Target, L-rhamnose mutarotase from the PVC group: MQRICFILRVKMDRIQDYLNAHQVWPEMEKAISDAGIRNYSMFVREDGLLVGYFEAEDPEASLRTLGQTDVNRRWQEHMADYFESSGDLQKGGVPWLTPYYYLK

Starting design, an 83-residue minibinder: NEESALRERYRRRFRRSALRFFLRVRQIPGAKLTPEERAEVSREFERVRRQIEEVESEEEFERIMEELQRFFERILERVRARQ

Predicted complex (target, then binder):
Amino acid sequence: MQRICFILRVKMDRIQDYLNAHQVWPEMEKAISDAGIRNYSMFVREDGLLVGYFEAEDPEASLRTLGQTDVNRRWQEHMADYFESSGDLQKGGVPWLTPYYYLK
Amino acid sequence: NEESALRERYRRRFRRSALRFFLRVRQIPGAKLTPEERAEVSREFERVRRQIEEVESEEEFERIMEELQRFFERILERVRARQ
Repeated sequence: MQRICFILRVKMDRIQDYLNAHQVWPEMEKAISDAGIRNYSMFVREDGLLVGYFEAEDPEASLRTLGQTDVNRRWQEHMADYFESSGDLQKGGVPWLTPYYYLK
Repeated sequence: NEESALRERYRRRFRRSALRFFLRVRQIPGAKLTPEERAEVSREFERVRRQIEEVESEEEFERIMEELQRFFERILERVRARQ
């Protein structure tokens, strides 16, 4: 099980609208789970910093599987305008942070 | 400058208020806003965003924020009533 952490930036003037739009569809939640993504968490700061975290046995395979679904395409289109850069993890624009410390 | 810094403080207050509102929604088990409610919220946010850019006093800003809070309470009441 690998731990993945990534950072996105929500446009400062769109943060409120982002929060309003971020009501995850049940079909999208199922697709995330079916792709082997577990413990998916999102953290937001009032200035638009967005931190994502998830766990997967094979994160690259999981993201590839999710990226092939129609629901993910629709979700990414729904959310794309809120970010300063692409929020689509499958497009390679969102670098993962390097894990540095872990206490079980 | 001081006016720019003041308006940024108002914008920050608005962002914090919105975040608290959505956290309150998430604390209600099973709660979701309807598409109509999300549209209402979107329109209210546009109104507040414009008002913050035109506000001329802290008293006026506080009235804007009070109205926003009353709007949030009306939405929360509807959400709770559905649960």

The site centres on a target helix bearing I15, Q16, D17, L19 and N20, flanked by loops carrying M12, Q23 and E46. The binder meets it with its first two helices and the loop between them. Every structure and every effect on binding described here is a computer prediction, not a measurement. Each mutant edits the binder and is compared with the incumbent, the best design so far.

What happens when the starting design receives L33H and R49Y? The mutant ranks far lower, and no reliable complex is predicted. In the incumbent, loop residue L33 hydrogen-bonds through its backbone to target Q23, and R49, on helix 2, forms a salt bridge with target D17. Histidine could keep a backbone bond, but tyrosine has no charge to offer an aspartate, which makes R49Y the likelier cause.

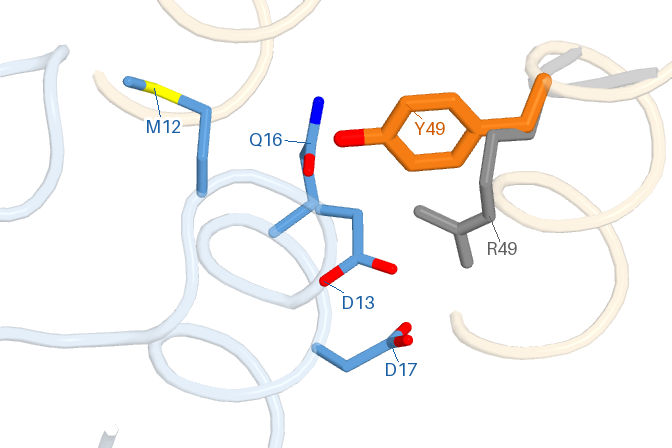
R49Y laid onto the earlier pose near target D13, Q16 and D17, with the old side chain gray, the new one orange and target residues blue. Throughout, dashed lines are the polar contacts of just the one model drawn; the discussion ignores those that don't recur across predictions.

How does F45N fare together with R49Y? Computed binding goes down sharply, leaving no dependable pose. F45, a turn from R49 on helix 2, rests against target Q16. Asparagine would replace its broad ring with a small polar group just as the salt bridge to target D17 disappears, and either loss could matter.

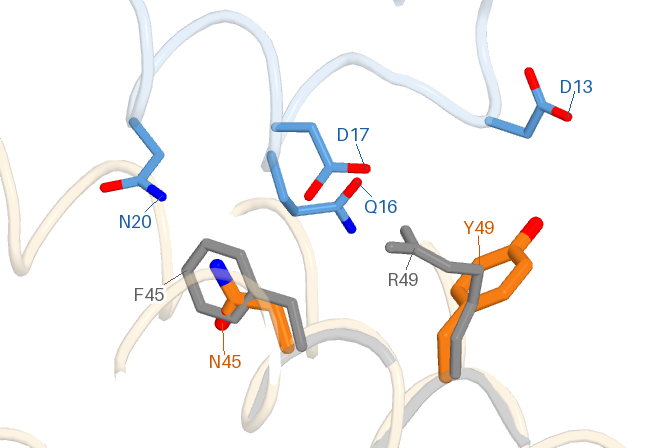
F45N and R49Y laid onto the earlier pose beside target D13, Q16, D17 and N20.

What is the effect of R16K with R38Q? This mutant outperforms the starting design in silico and becomes the incumbent, so both edits carry forward. On helix 1, K16 still lies against target E46 but lacks the arginine's salt bridge. On helix 2, Q38 keeps the packing and the main-chain hydrogen bond that R38 made with target N20, and adds a bond to that residue's backbone. A neutral amide suits such a partner and plausibly explains the gain, though the edits are not separated.

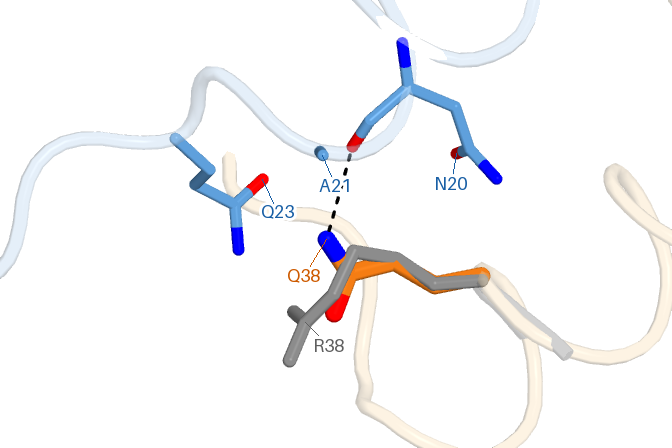
R38Q beside target N20, A21 and Q23.

Where does L19W with R49K rank? It falls far below the incumbent. The binder's L19, on helix 1, sits against the target's own L19. Tryptophan reaches further, to target V10, I15, Y18, V44, D47 and G48, and the pose shifts. K49 pairs with target D13 instead of D17, while binder F14 leaves target Q16 and binder R15 loses both its contact with target I15 and its bond to the target E46 backbone. The large ring may be gaining contacts at the expense of the original fit.

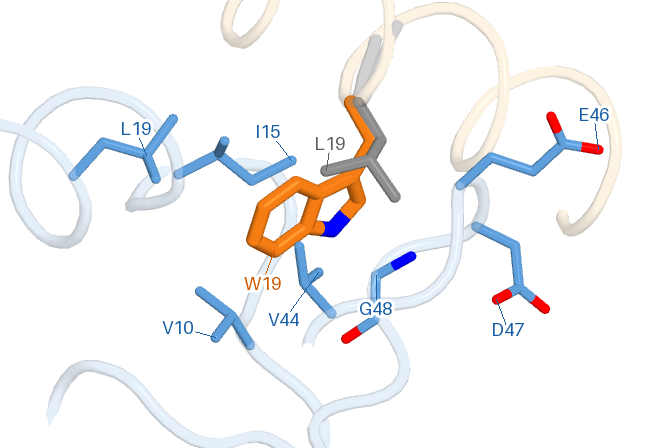
L19W, with the old binder laid onto the new pose, among target V10, I15, L19, V44, D47 and G48.

What do K16R and V41T do? The predicted effect is about neutral, and the incumbent stays. R16 restores the salt bridge to target E46, and T41, on helix 2, touches target N20 as the similarly shaped valine did. Unless the edits offset each other, that bridge adds little, which points toward Q38 as the source of the earlier gain.

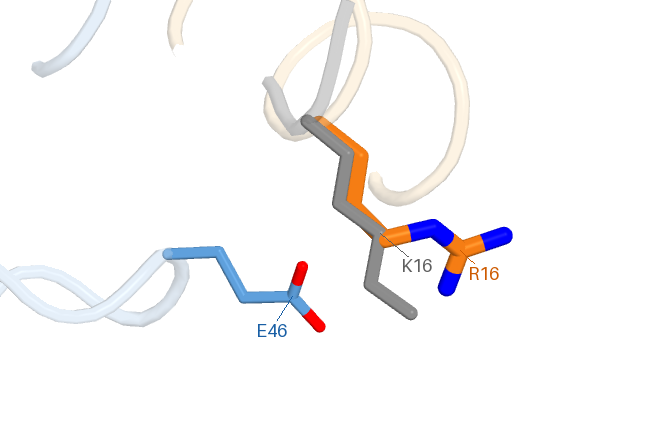
K16R next to target E46.

How does the design respond to F45Y and R49Q? It underperforms badly in silico, with no trustworthy placement on the target. Tyrosine adds a hydroxyl to the ring that lay against target Q16. Glutamine can hydrogen-bond but cannot reproduce the charge pairing with target D17. Both look like mild changes, so this part of helix 2 appears to have little tolerance.

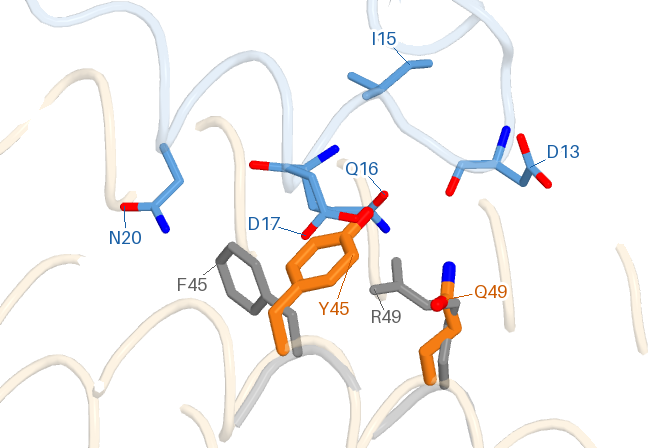
F45Y and R49Q laid onto the earlier pose near target I15, Q16, D17 and N20.

What follows from K32Q and Q38N? The predicted effect is strongly negative, and the pose becomes uncertain. In the incumbent, loop residue K32 leans on target Q23 and hydrogen-bonds to the backbone of target V24. Glutamine there is shorter and uncharged, while asparagine at 38 holds its amide one carbon closer to the helix. Either may fall short of the target backbone.

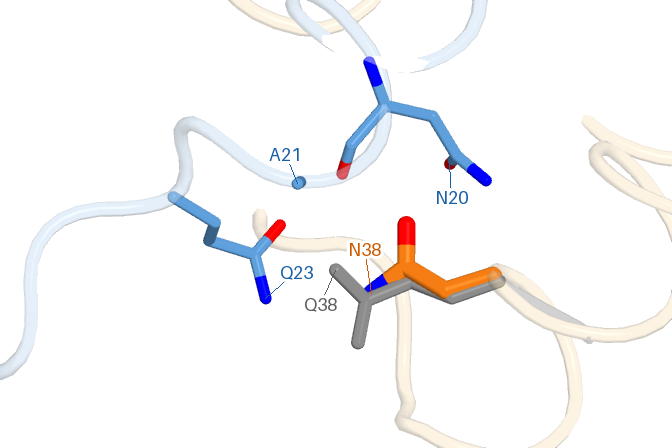
Q38N laid onto the earlier pose beside target N20, A21 and Q23.

And if the edits are K32N and Q38T? The mutant ranks much lower, without a credible complex. Both new side chains can hydrogen-bond, but they are shorter than those that reached target V24 and N20, and threonine's branching is also less favorable in a helix. Polarity alone seems insufficient for this pair of positions.

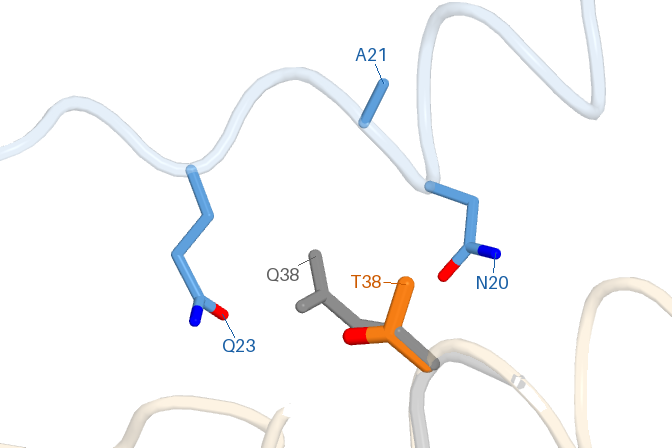
Q38T laid onto the earlier pose near target N20, A21 and Q23.

What comes of pairing F22Y with S42N? Computed binding goes down steeply, and no pose can be relied on. F22, on helix 1, covers target L19 and N20, while S42, on helix 2, only grazes target N20. Both replacements are larger and may crowd that asparagine, and the tyrosine hydroxyl would need a partner if buried.

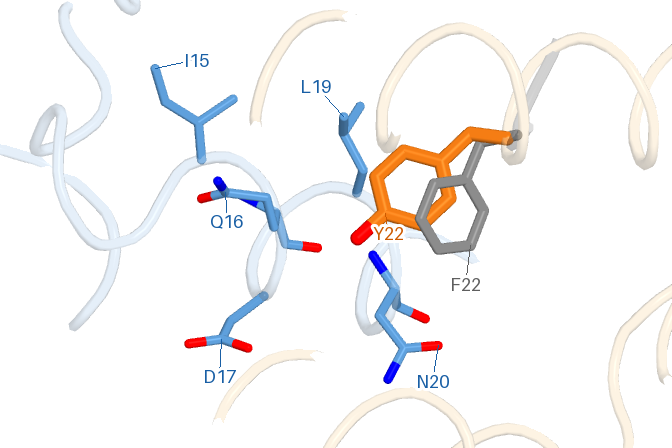
F22Y laid onto the earlier pose by target Q16, L19 and N20.

How do A18T and L33H compare with the incumbent? The mutant ranks lower. On helix 1, T18 keeps alanine's contact with target Q16 and adds a hydrogen bond to it, and H33 preserves the backbone bond to target Q23. Binder R12 also comes against target E46, and binder L19 against target R45 and E46. These contacts do not explain the decline.

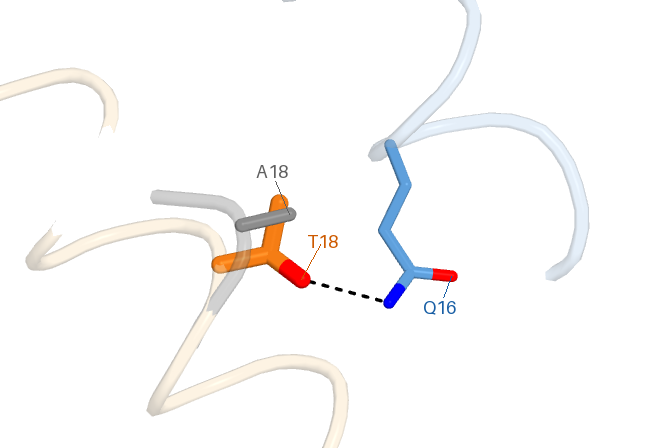
A18T next to target Q16.

What is predicted for R15Q with Q38H? The effect is negative, and large. R15, on helix 1, lies along target M12, I15 and E46 and hydrogen-bonds to the target E46 backbone. Glutamine keeps the I15 contact and bonds to the backbone of target M12, but no longer reaches E46. H38 hydrogen-bonds to target N20 and Q23, though its packing moves from the former to the latter. Extra polar contacts do not compensate, perhaps because the long arginine ties the target helix to the acidic loop beside it.

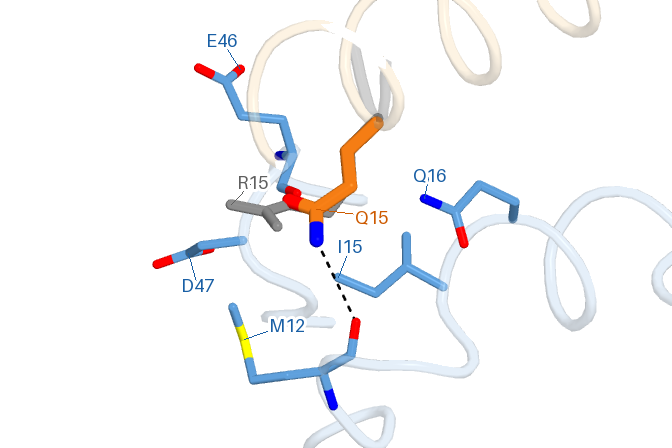
R15Q among target M12, I15, Q16, E46 and D47.

How does E8K combined with F45Y turn out? It ranks far behind the incumbent and has no well-defined pose. E8, on helix 1, only brushes target M12, whereas F45 lies directly against target Q16. With R49 intact this time, suspicion falls on the tyrosine hydroxyl, although the charge reversal at 8 cannot be excluded.

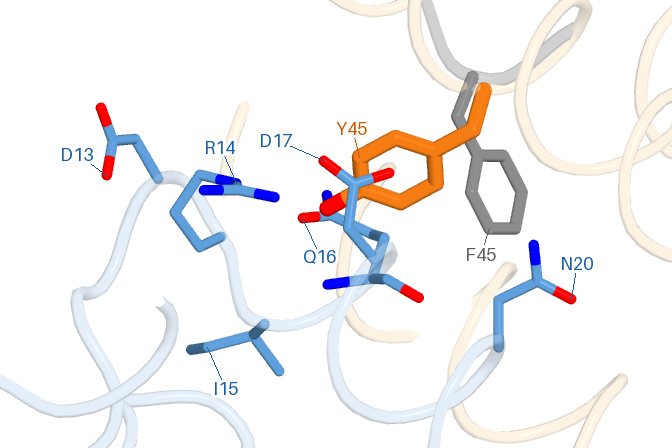
F45Y laid onto the earlier pose near target I15, Q16, D17 and N20.

What about S42P and F45M? The mutant heavily underperforms in silico, and its placement is unresolved. Proline removes a backbone hydrogen-bond donor within helix 2 and could distort the stretch facing target N20. Methionine is nonpolar but offers target Q16 no flat ring. With proline present, the result says little about methionine itself.

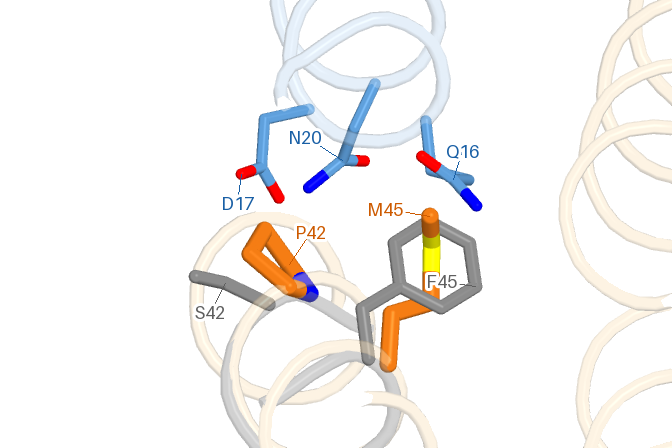
F45M and S42P laid onto the earlier pose beside target Q16, D17 and N20.

Which way do L33D and Q38Y move the design? Computed binding goes down a long way, and no convincing complex emerges. Aspartate puts a charge where leucine may help seat the loop that bonds to target Q23. Tyrosine replaces the slender amide that bonded to the target N20 backbone with a bulky ring. Either could disturb this edge of the interface.

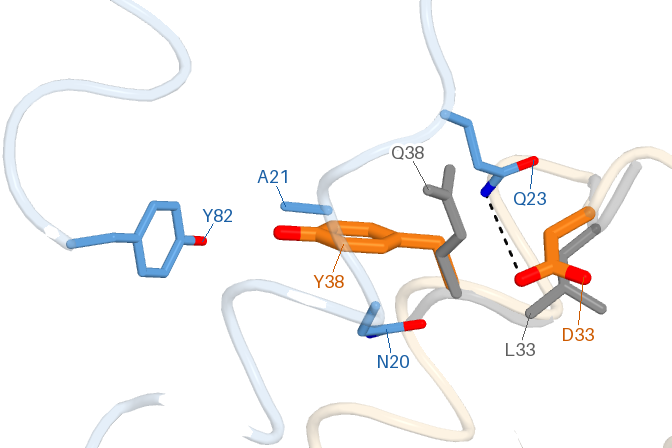
Q38Y and L33D near target N20, A21, Q23 and Y82.

What results from A18T with K32R? Computed binding goes up, and the mutant becomes the incumbent with both edits retained. T18 rests on target Q16 as alanine did, this time without a hydrogen bond. R32 keeps the lysine's contacts and now bonds to the backbone of target Q23 as well as V24. Its guanidinium group can donate to neighboring carbonyls at once, a plausible source of the gain, though neither edit is tested alone.

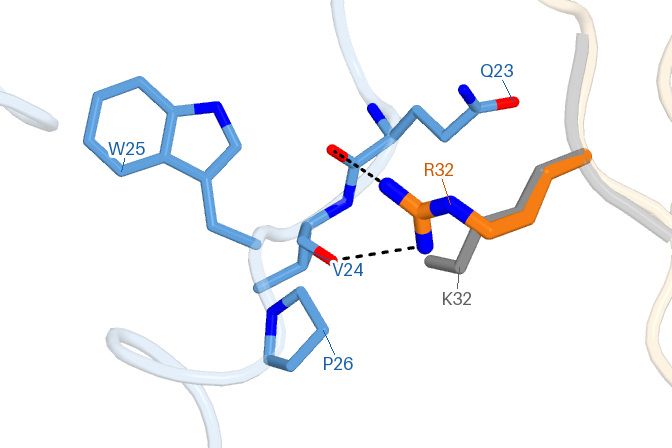
K32R beside target Q23, V24, W25 and P26.

What do E54A and E77A change? The ranking is essentially unchanged, so neither is kept. These positions, on helices 2 and 3, make no lasting contact with the target as glutamate or as alanine. Their negative charges appear dispensable for predicted binding.

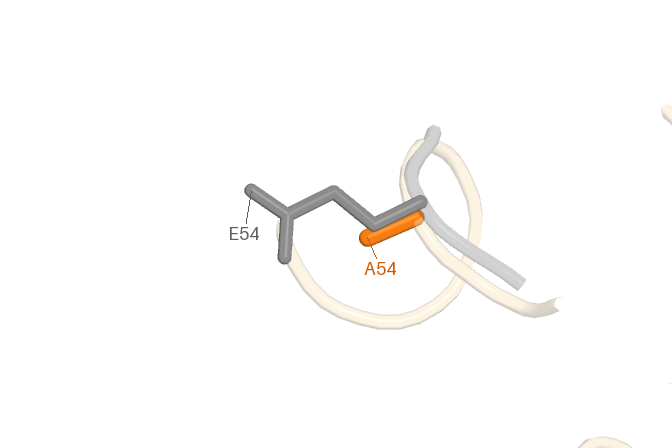
E54A, with no target residue close enough to be drawn.

How do P35E and E67D perform? The mutant is about level with the incumbent in silico, and the incumbent remains. Position 35, early in helix 2, and position 67, in helix 3, have no persistent target partner before or after the edits, which fits the neutral result.

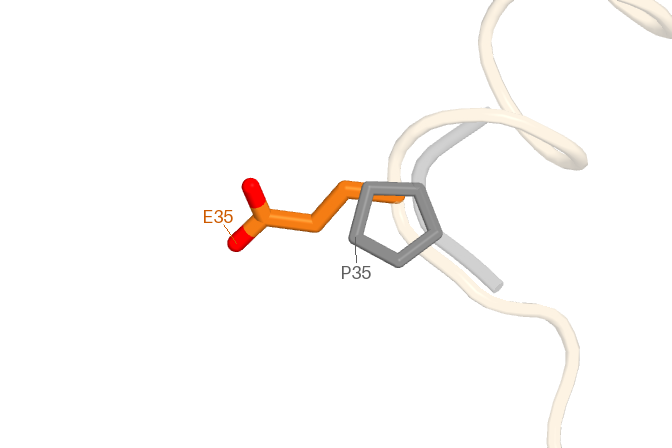
P35E, with no target residue near enough to be shown.

What is the outcome of F22A with F45S? The mutant ranks far lower. A22 touches target Q16 and L19 but no longer covers N20, and S45 loses steady contact with the target. The pose shifts: binder L19 meets target V44 and E46, and binder R26 bonds to the target L19 backbone, while binder F14 and R15 lose their hold on target Q16, I15 and the E46 backbone. The two rings together seem to keep the binder in register.

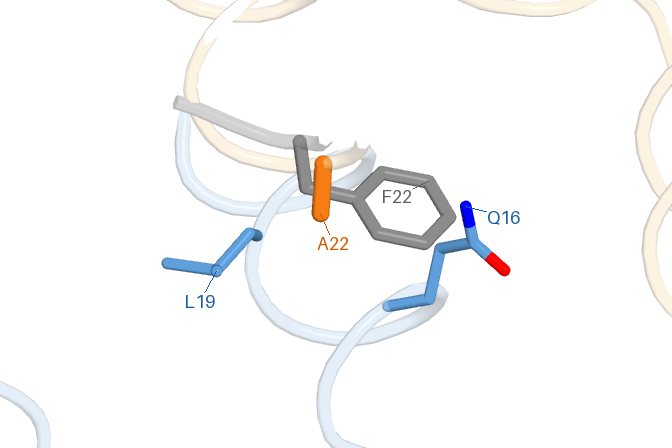
F22A, with the old binder laid onto the new pose, near target Q16 and L19.

The best design overall carries R16K, A18T, K32R and R38Q, ranks higher than the start and has a confidently predicted interface. Its sequence is: NEESALRERYRRRFRKSTLRFFLRVRQIPGARLTPEEQAEVSREFERVRRQIEEVESEEEFERIMEELQRFFERILERVRARQ

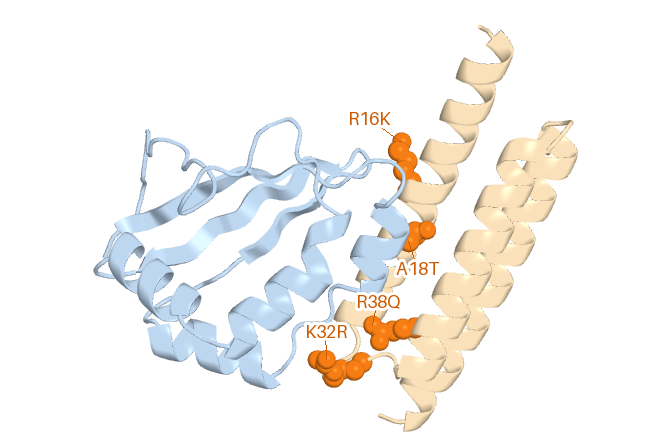
The whole final complex, with the target pale blue, the binder pale orange and the side chains that differ from the start as orange spheres.

Because the edits come in pairs, preferences at single positions are inferences. Against the target helix, the predictions favor phenylalanine at binder positions 22 and 45, covering target L19, N20 and Q16, with leucine at 19 and a small residue at 42. Binder F14 and T18 also rest on target Q16. On either side they favor arginine: binder R15 spans target M12, I15 and E46, and binder R49 pairs with target D17. Every mutant that alters 15, 22, 45 or 49 ranks far lower.

Toward the target's exposed backbone, the predictions favor hydrogen-bond donors with enough reach: glutamine at binder 38 for target N20, and arginine at binder 32 for target Q23 and V24, with leucine kept at 33. Binder positions 16 and 41 appear to accept conservative changes, and the edits at 35, 54, 67 and 77 make little difference. The predictions argue against shortening the side chains at 32 and 38, placing rings at 38 or tryptophan at 19, shrinking or hydroxylating the phenylalanines at 22 and 45, and putting proline at 42. Added contacts count for little when they come with a shifted pose.